Engineer: How does a small binder hold a site that mixes an exposed strand, a hydrophobic patch and a helix studded with charges of both signs? The target is a translational machinery protein from an unclassified Luteitalea, possibly just one domain of it, and the minibinder has 64 residues.

Target: MRNHVGIWIDHKKAVIVQATDGRVTTSTLDSEVAAHPHFGGQQDGGGEKKYEERRSHDLARYYDEVLLQVKAPDGLLILGPGEAKRELLERFVRSASRGKCRVELETAGVLSDGQIAAKVKEHFSMAR

Starting binder: MKKTRELEFEGFTFTVSSLEDAKELRALFKSMAAEGGAGGEEIAEFIEELDELIEEFEEEERQQ

Co-folded model of the target and the binder:
Amino acid sequence: MRNHVGIWIDHKKAVIVQATDGRVTTSTLDSEVAAHPHFGGQQDGGGEKKYEERRSHDLARYYDEVLLQVKAPDGLLILGPGEAKRELLERFVRSASRGKCRVELETAGVLSDGQIAAKVKEHFSMAR
Amino acid sequence: MKKTRELEFEGFTFTVSSLEDAKELRALFKSMAAEGGAGGEEIAEFIEELDELIEEFEEEERQQ
């Protein structure tokens, strides 16, 4: 059974397309990294450093949530316009089991969910 | 036909089709190397492979 996964990702959301035995599912996961500091307003003078540490923690949590949906793929395509695609892949490589997986990163701007699904399907139909 | 190279690292086969993709992949592995830990020699070897691939792509661009 072949499990192919394509992910379009930036720091705000991830669109996950899973294709297994002709079944294609699409899901979206929103990042909680947005500008909602629930940080309690205890002023200490170190707000920028505390903000960056919280942002880094929130991004790590976001990537882990994405990777929970990606279970031992045989092929993985990660798309995106910026740094999130590389950051996600690094976390995948560090955490994944040593199963065989074909991986590609690709720079891509904003795409609709339909465009993302079509691109993922095209990519893996060519890879067979 | 677009030139495509495959590189292998610990069960992963990375497909690289452009200079930009190769540089992104190198940045990933350099970040892993900077954190240290297990597998540092294998990461360093893979970075060397990526450096060679990047040089090949850069040479091809200069010859165009």
């Amino acid at each position: 059974m072949r499990n192919h996964v394509g992910i379009w990702i930036d720091h705000k959301k991830a669109v996950i397309v899973q294709a297994t035995d002709g079944r294609v599912t699409t899901s979206t996961l929103d990042s909680e990294v947005a500008a909602h500091p629930h940080f309690g307003g205890q002023q200490d003078g170190g707000g920028e450093k505390k903000y960056e540490e919280r942002r880094s923690h929130d991004l790590a949590r976001y990537y882990d949530e994405v990777l929970l949906q990606v279970k031992a793929p045989d092929g993985l395509l990660i798309l995106g316009p910026g740094e999130a695609k590389r950051e996600l892949l690094e976390r995948f490589v560090r955490s994944a089991s040593r199963g065989k997986c074909r991986v590609e990163l690709e720079t891509a701007g904003v795409l609709s969910d339909g465009q993302i699904a079509a691109k993922v399907k095209e990519h893996f139909s060519m890879a067979r | 036909m677009k030139k495509t190279r495959e590189l292998e690292f610990e069960g992963f086969t990375f497909t690289v089709s452009s200079l930009e993709d190769a540089k992104e992949l190198r940045a990933l592995f350099k970040s892993m190397a900077a954190e240290g830990g297990a597998g540092g020699e294998e990461i360093a070897e893979f970075i060397e492979e990526l450096d060679e691939l990047i040089e090949e792509f850069e040479e091809e661009e200069r010859q165009q």

Analyst: Every structure and every change in binding here is a computed prediction, not a measurement. At the start, the binder's second strand pairs with the target's backbone at C101 and V103. The binder's F12, F14, L28 and M32 cover a patch made of target L89, F92, V93 and V103, while its first helix faces target R86, E90 and R94. Each round is compared with the reference, the best design so far.

Engineer: Hypothetically, would E20Q make this binder worse at binding the target or better?

Analyst: Neither, by prediction. The binder's E20 hydrogen-bonds to target T107, and glutamine does the same. A threonine hydroxyl can pair with an acid or an amide, so the charge seems dispensable. The reference keeps E20.

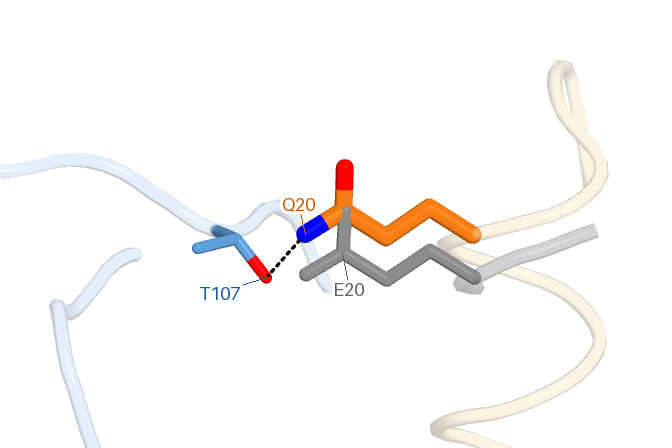
Binder edit E20Q beside target T107, with the old side chain gray, the new one orange and the target's residues blue. Each close-up shows one of several predicted models, with close polar atoms joined by dashes; the description keeps to bonds found in a majority of the models.

Engineer: How is binding affected by F12L with L28P?

Analyst: Positively, in the prediction, and both edits enter the reference. On the binder's second strand, leucine covers target F92, V93 and C101 as phenylalanine did, so that contact needs no ring. In the helix, proline stays against target R86 and E90 but loses L89. Elsewhere, binder E10 gains a salt bridge to target R98, and binder E24 gains one to K85. The binder may be settling differently, though neither edit can be credited alone.

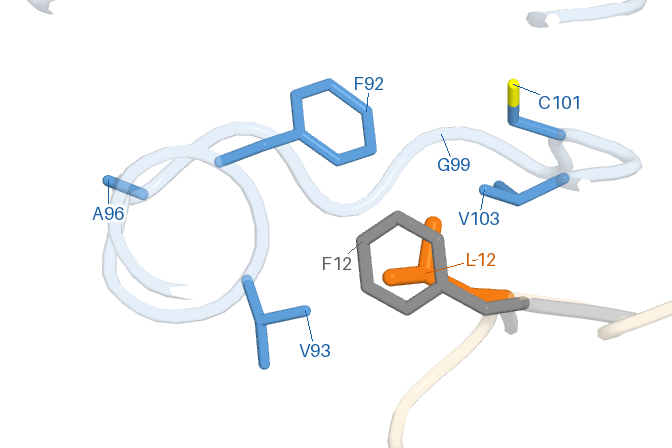
Binder edit F12L among target F92, V93, C101 and V103.

Engineer: Do E24D and M32H together weaken or strengthen the grip on the target?

Analyst: They are predicted to weaken it, so neither is kept. Both sit in the binder's first helix. The shorter D24 still forms salt bridges with target K85 and R86, though it no longer lies against K85. M32 spanned target E90, V93 and R94, whereas histidine reaches only R94, and binder F9 also loses V93. I suspect the uncovering of that valine, but the edits aren't separated.

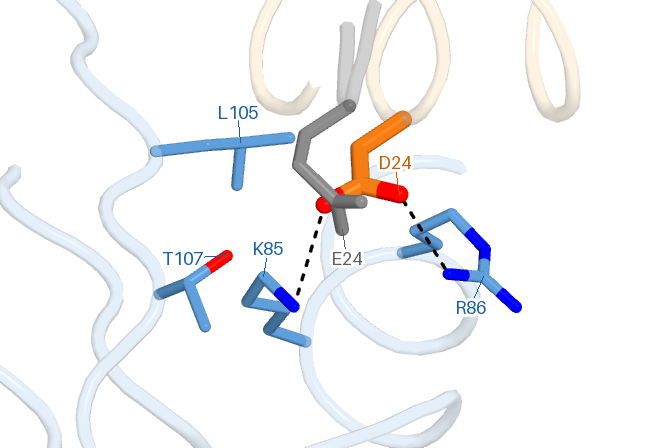
Binder edit E24D near target K85 and R86.

Engineer: Imagine a version that differs from the reference only by M32K. How would its affinity compare?

Analyst: Its predicted affinity is lower, and M32 stays. Lysine merely grazes target E90, V93 and R94, and binder S31 loses its hydrogen bond to E90. Lysine is about as long as methionine, but its charged tip favors water and could be repelled by R94. Together with the histidine result, this suggests the position wants a flexible, nonpolar side chain.

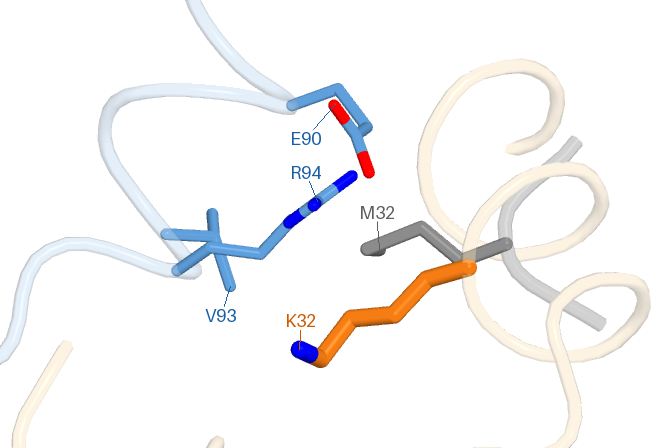
Binder edit M32K facing target E90, V93 and R94.

Engineer: Would E10L, F14M and D21L together make binding worse or better?

Analyst: Worse, as modelled, and the reference stands. In the binder's loop, L10 has a backbone hydrogen bond to target R98 but no salt bridge. On the strand, F14 lay against target L89 and V103, while methionine only brushes V93 and V103. In the helix, L21 removes an acid close to target E104 and contacts L105 and E106. That looks helpful, but binder E24 also loses its packing against K85, and M32 against E90. The losses may simply outweigh the relief.

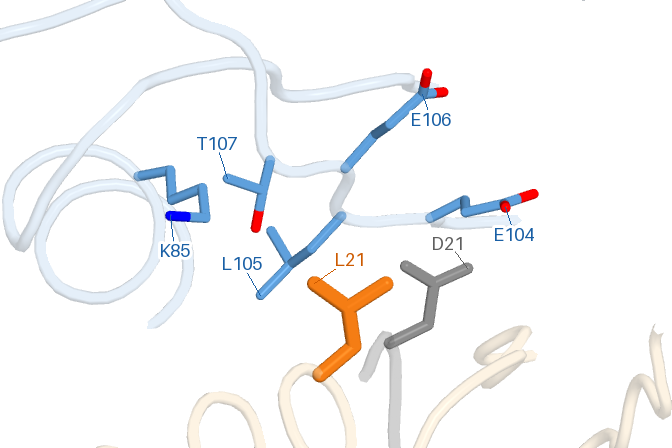
Binder edit D21L near target E104, L105 and E106.

Engineer: What do F14I, E20D and E24Q do to binding?

Analyst: The predicted effect is negative, so all are dropped. I14 loses target L89 and hardly reaches V103. D20, a carbon shorter than glutamate, no longer holds target T107. Q24 hydrogen-bonds to target K85 and T107 and still rests against R86, but a neutral amide cannot form the salt bridges. Binder M32 also slips off E90. Any of these losses could contribute.

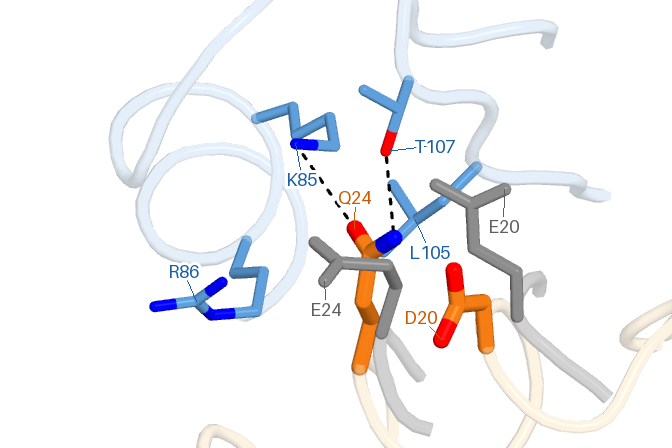
Binder edits E24Q and E20D near target K85, R86 and T107.

Engineer: Does A27I loosen or tighten the grip?

Analyst: It is expected to tighten it, and I27 joins the reference. Alanine at this helix position scarcely reaches target R86, while isoleucine rests against it. Arginine has a hydrocarbon stem beneath its charged tip, and the larger nonpolar side chain probably buries some of it. This edit comes alone, so the gain belongs to it.

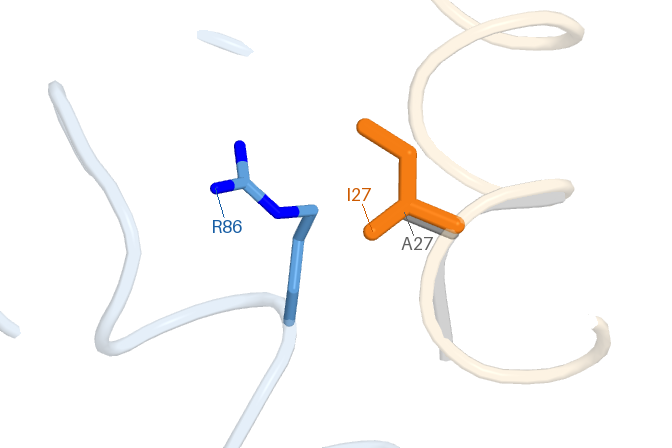
Binder edit A27I beside target R86.

Engineer: Picture the reference with L12Q, T15N and D21Y. How does its affinity compare?

Analyst: Predicted affinity is far lower, and nothing carries forward. L12 nestled among target F92, V93, R98 and C101, whereas glutamine contacts only F92 and V103, bringing a polar amide into a greasy spot. N15 hydrogen-bonds to target R102, but gives up threonine's bond to E104 and the backbone pairing with V103. Y21 bonds to the V103 backbone instead. Binder E10 also loses its backbone bond to R98, and E24 its salt bridge to K85. The paired strands appear disturbed, though no single edit can be blamed.

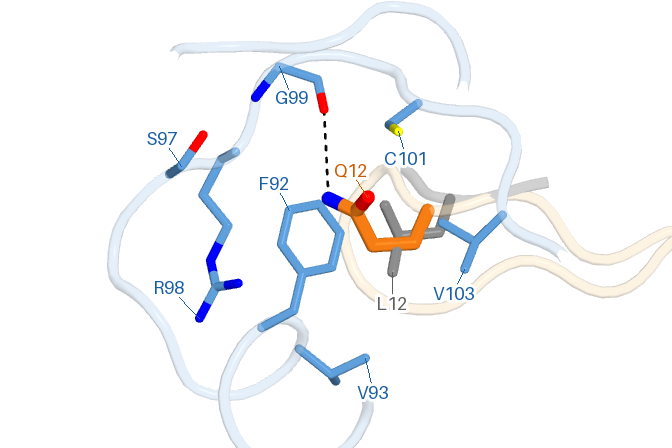
Binder edit L12Q among target F92, V93, R98 and C101.

Engineer: Would E10R leave the binder worse off or better?

Analyst: Neither, as predicted binding is about the same, and E10 stays. Arginine loses the salt bridge and backbone hydrogen bond to target R98, and binder G11 loses its backbone pairing with C101. The contacts don't explain why this costs so little. Perhaps bonds at this loop contribute only modestly.

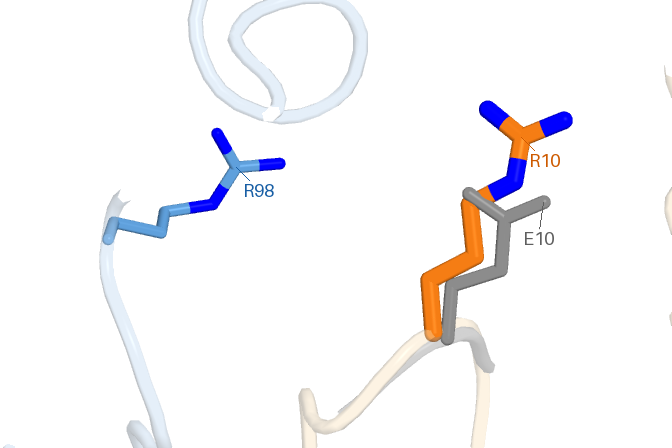
Binder edit E10R near target R98.

Engineer: How does binding respond to E24Y?

Analyst: Very negatively, in the prediction, so it is discarded. Tyrosine touches plenty: it lies against target K85, R86 and L105, and hydrogen-bonds to K85, R86 and the backbone of G82. What disappears is glutamate's salt bridging to K85 and R86. I infer that these adjacent positive charges want an acid, as the glutamine variant also hinted, although the ring's bulk may matter too.

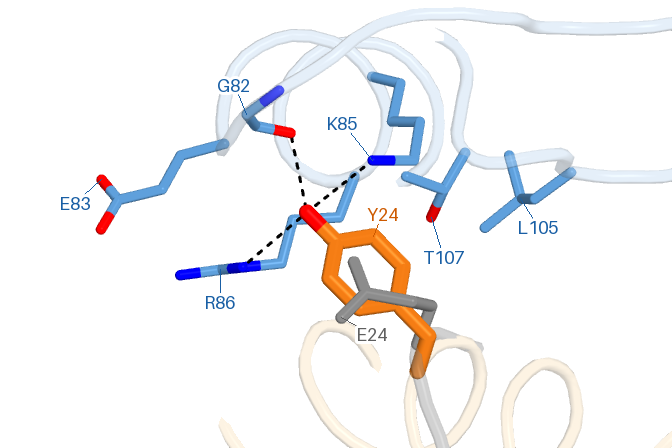
Binder edit E24Y among target G82, K85, R86 and L105.

Engineer: Do G11M, F14V and I27D weaken or strengthen the hold?

Analyst: They are predicted to weaken it greatly, and the reference is unchanged. In the binder's loop, M11 keeps the backbone pairing with target C101 and adds contact with G99 and K100. V14 loses target L89 and only skims V103. D27 stays against target R86 and adds a salt bridge. Those additions don't explain the fall. Possible causes are a turn that needs glycine's flexibility, a gap left by valine, or the loss of isoleucine's nonpolar bulk.

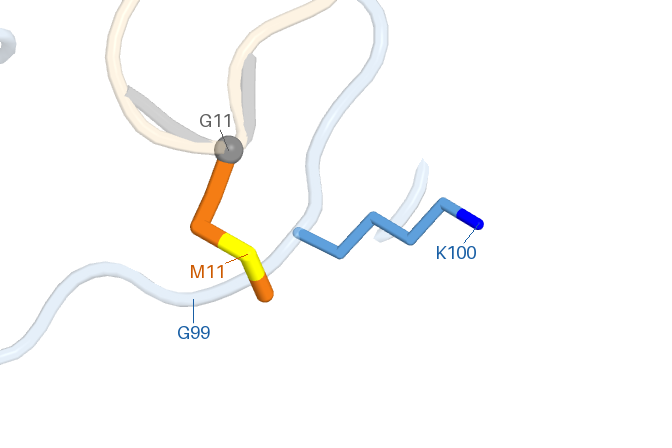
Binder edit G11M beside target G99 and K100.

Engineer: Suppose the only differences are F14H, T15V and D21A. Where does affinity land?

Analyst: Higher than the reference, by prediction, and all three are adopted. H14 keeps a flat ring against target V103, although it loses L89. V15, a good strand former, preserves the backbone pairing with V103 and trades a hydrogen bond to E104 for packing against R102 and E104. A21 removes the acid near E104 and just brushes L105. Relieving that repulsion may help, but leucine and tyrosine removed it too, in combinations that fared worse. The gain comes despite binder E10 losing its salt bridge to R98 and G11 its pairing with C101.

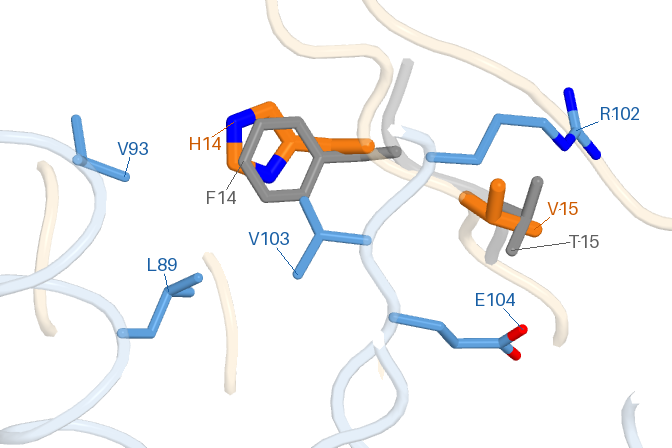
Binder edits T15V and F14H near target L89, R102, V103 and E104.

Engineer: Would E24D, P28V and E35K make for a worse binder or a better one?

Analyst: Better, as computed, and this becomes the reference. All lie in the binder's first helix. D24 keeps the salt bridges to target K85 and R86, with its packing shifting from K85 to R86. V28 retains R86 and E90 and regains L89, which proline missed. E35 paired with target R94 but sat near the like-charged E90; lysine gives up R94 and forms a salt bridge with E90. Credit can't be divided, but aspartate is evidently tolerated here, which points further toward M32H in the earlier loss.

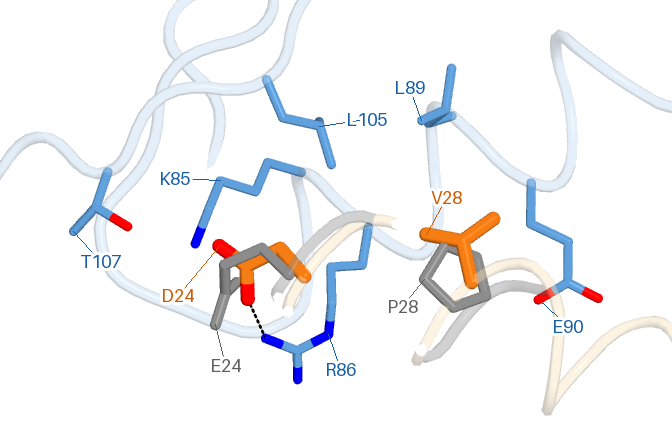
Binder edits E24D and P28V near target K85, R86, L89 and E90.

Engineer: How is binding affected by K2R, T13A and A38Q?

Analyst: It isn't really, according to the prediction, so they aren't kept. Binder position 2 makes no lasting contact with either side chain. A13 preserves threonine's backbone pairing with target C101 and V103 and its contact with R102, which suggests the backbone does the work there. Q38, in a binder loop, adds a backbone hydrogen bond to target R94 without evident net benefit.

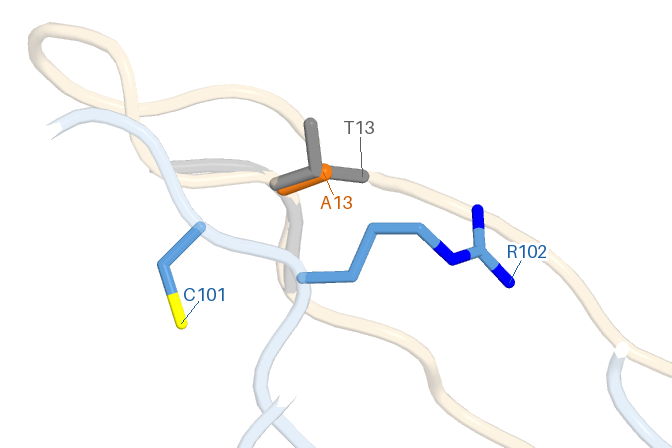
Binder edit T13A beside target C101 and R102.

Engineer: Does S17Y weaken or strengthen the grip?

Analyst: It weakens the predicted grip, and S17 remains. Just past the binder's second strand, serine hydrogen-bonds to target E104. Tyrosine instead leans against E104 and bonds to E106. Plausibly, a short hydroxyl serves that carboxylate better than a ring that shields it from water.

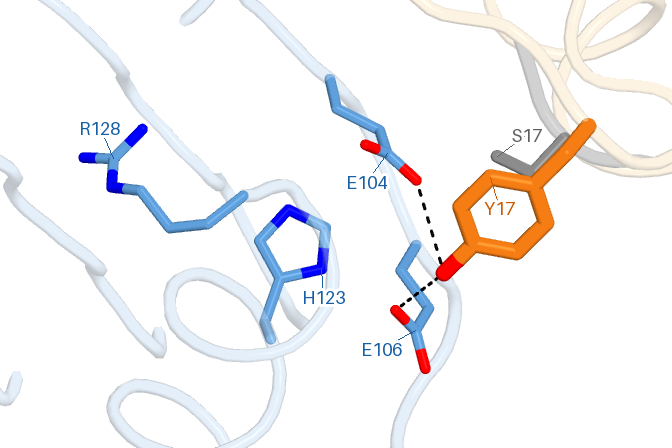
Binder edit S17Y near target E104 and E106.

Engineer: Imagine the reference with E6R and V15I. How would its affinity compare?

Analyst: Predicted affinity is comparable, so the reference holds. On the binder's first strand, R6 loses glutamate's salt bridge to target R102. I15 keeps the backbone pairing with V103 and the contact with E104, but leaves R102. The R102 contacts seem to matter little, unless the edits offset each other.

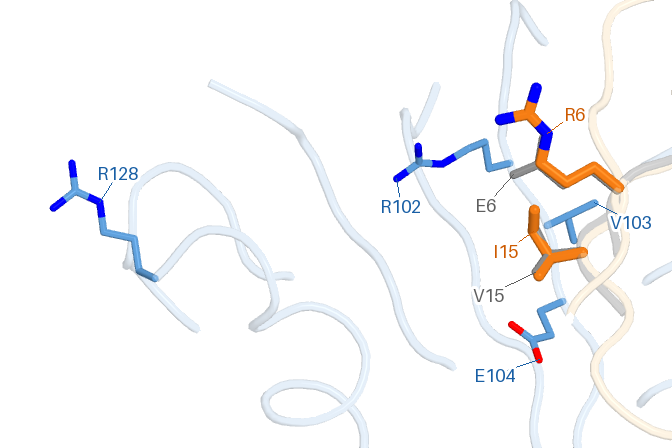
Binder edits V15I and E6R near target R102, V103 and E104.

Engineer: Which design comes out best overall?

Analyst: The one carrying F12L, F14H, T15V, D21A, E24D, A27I, L28V and E35K relative to the start. It is predicted to bind far better, with a confidently modelled interface.

Final binder: MKKTRELEFEGLTHVVSSLEAAKDLRIVFKSMAAKGGAGGEEIAEFIEELDELIEEFEEEERQQ

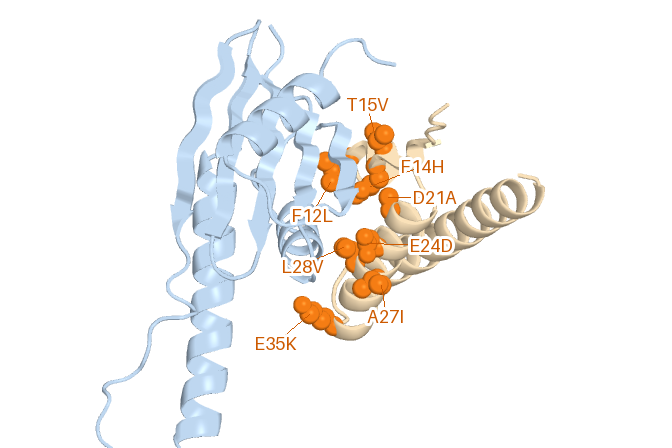
The whole final complex, with the target pale blue, the binder pale orange and the side chains that differ from the start as orange spheres.

Engineer: So what does this target want from a binder?

Analyst: The predictions favor a strand whose backbone, at binder positions 13 and 15, pairs with target C101 and V103. They favor nonpolar side chains around it: leucine at 12 against F92 and V93, methionine at 32 over V93, and isoleucine at 27 against R86. Binder position 24 wants an acid facing K85 and R86, and 17 a small hydroxyl for E104. Support for a ring at 14, valine at 15 and 28, alanine at 21 and lysine at 35 comes only from combined edits.

The predictions argue against tyrosine at 17 or 24 and lysine at 32, and less directly against histidine at 32, glutamine at 12 and aspartate at 27. Salt bridges to target R98 and R102 look optional, and added contacts are a poor trade when they displace a well-matched charge or nonpolar fit.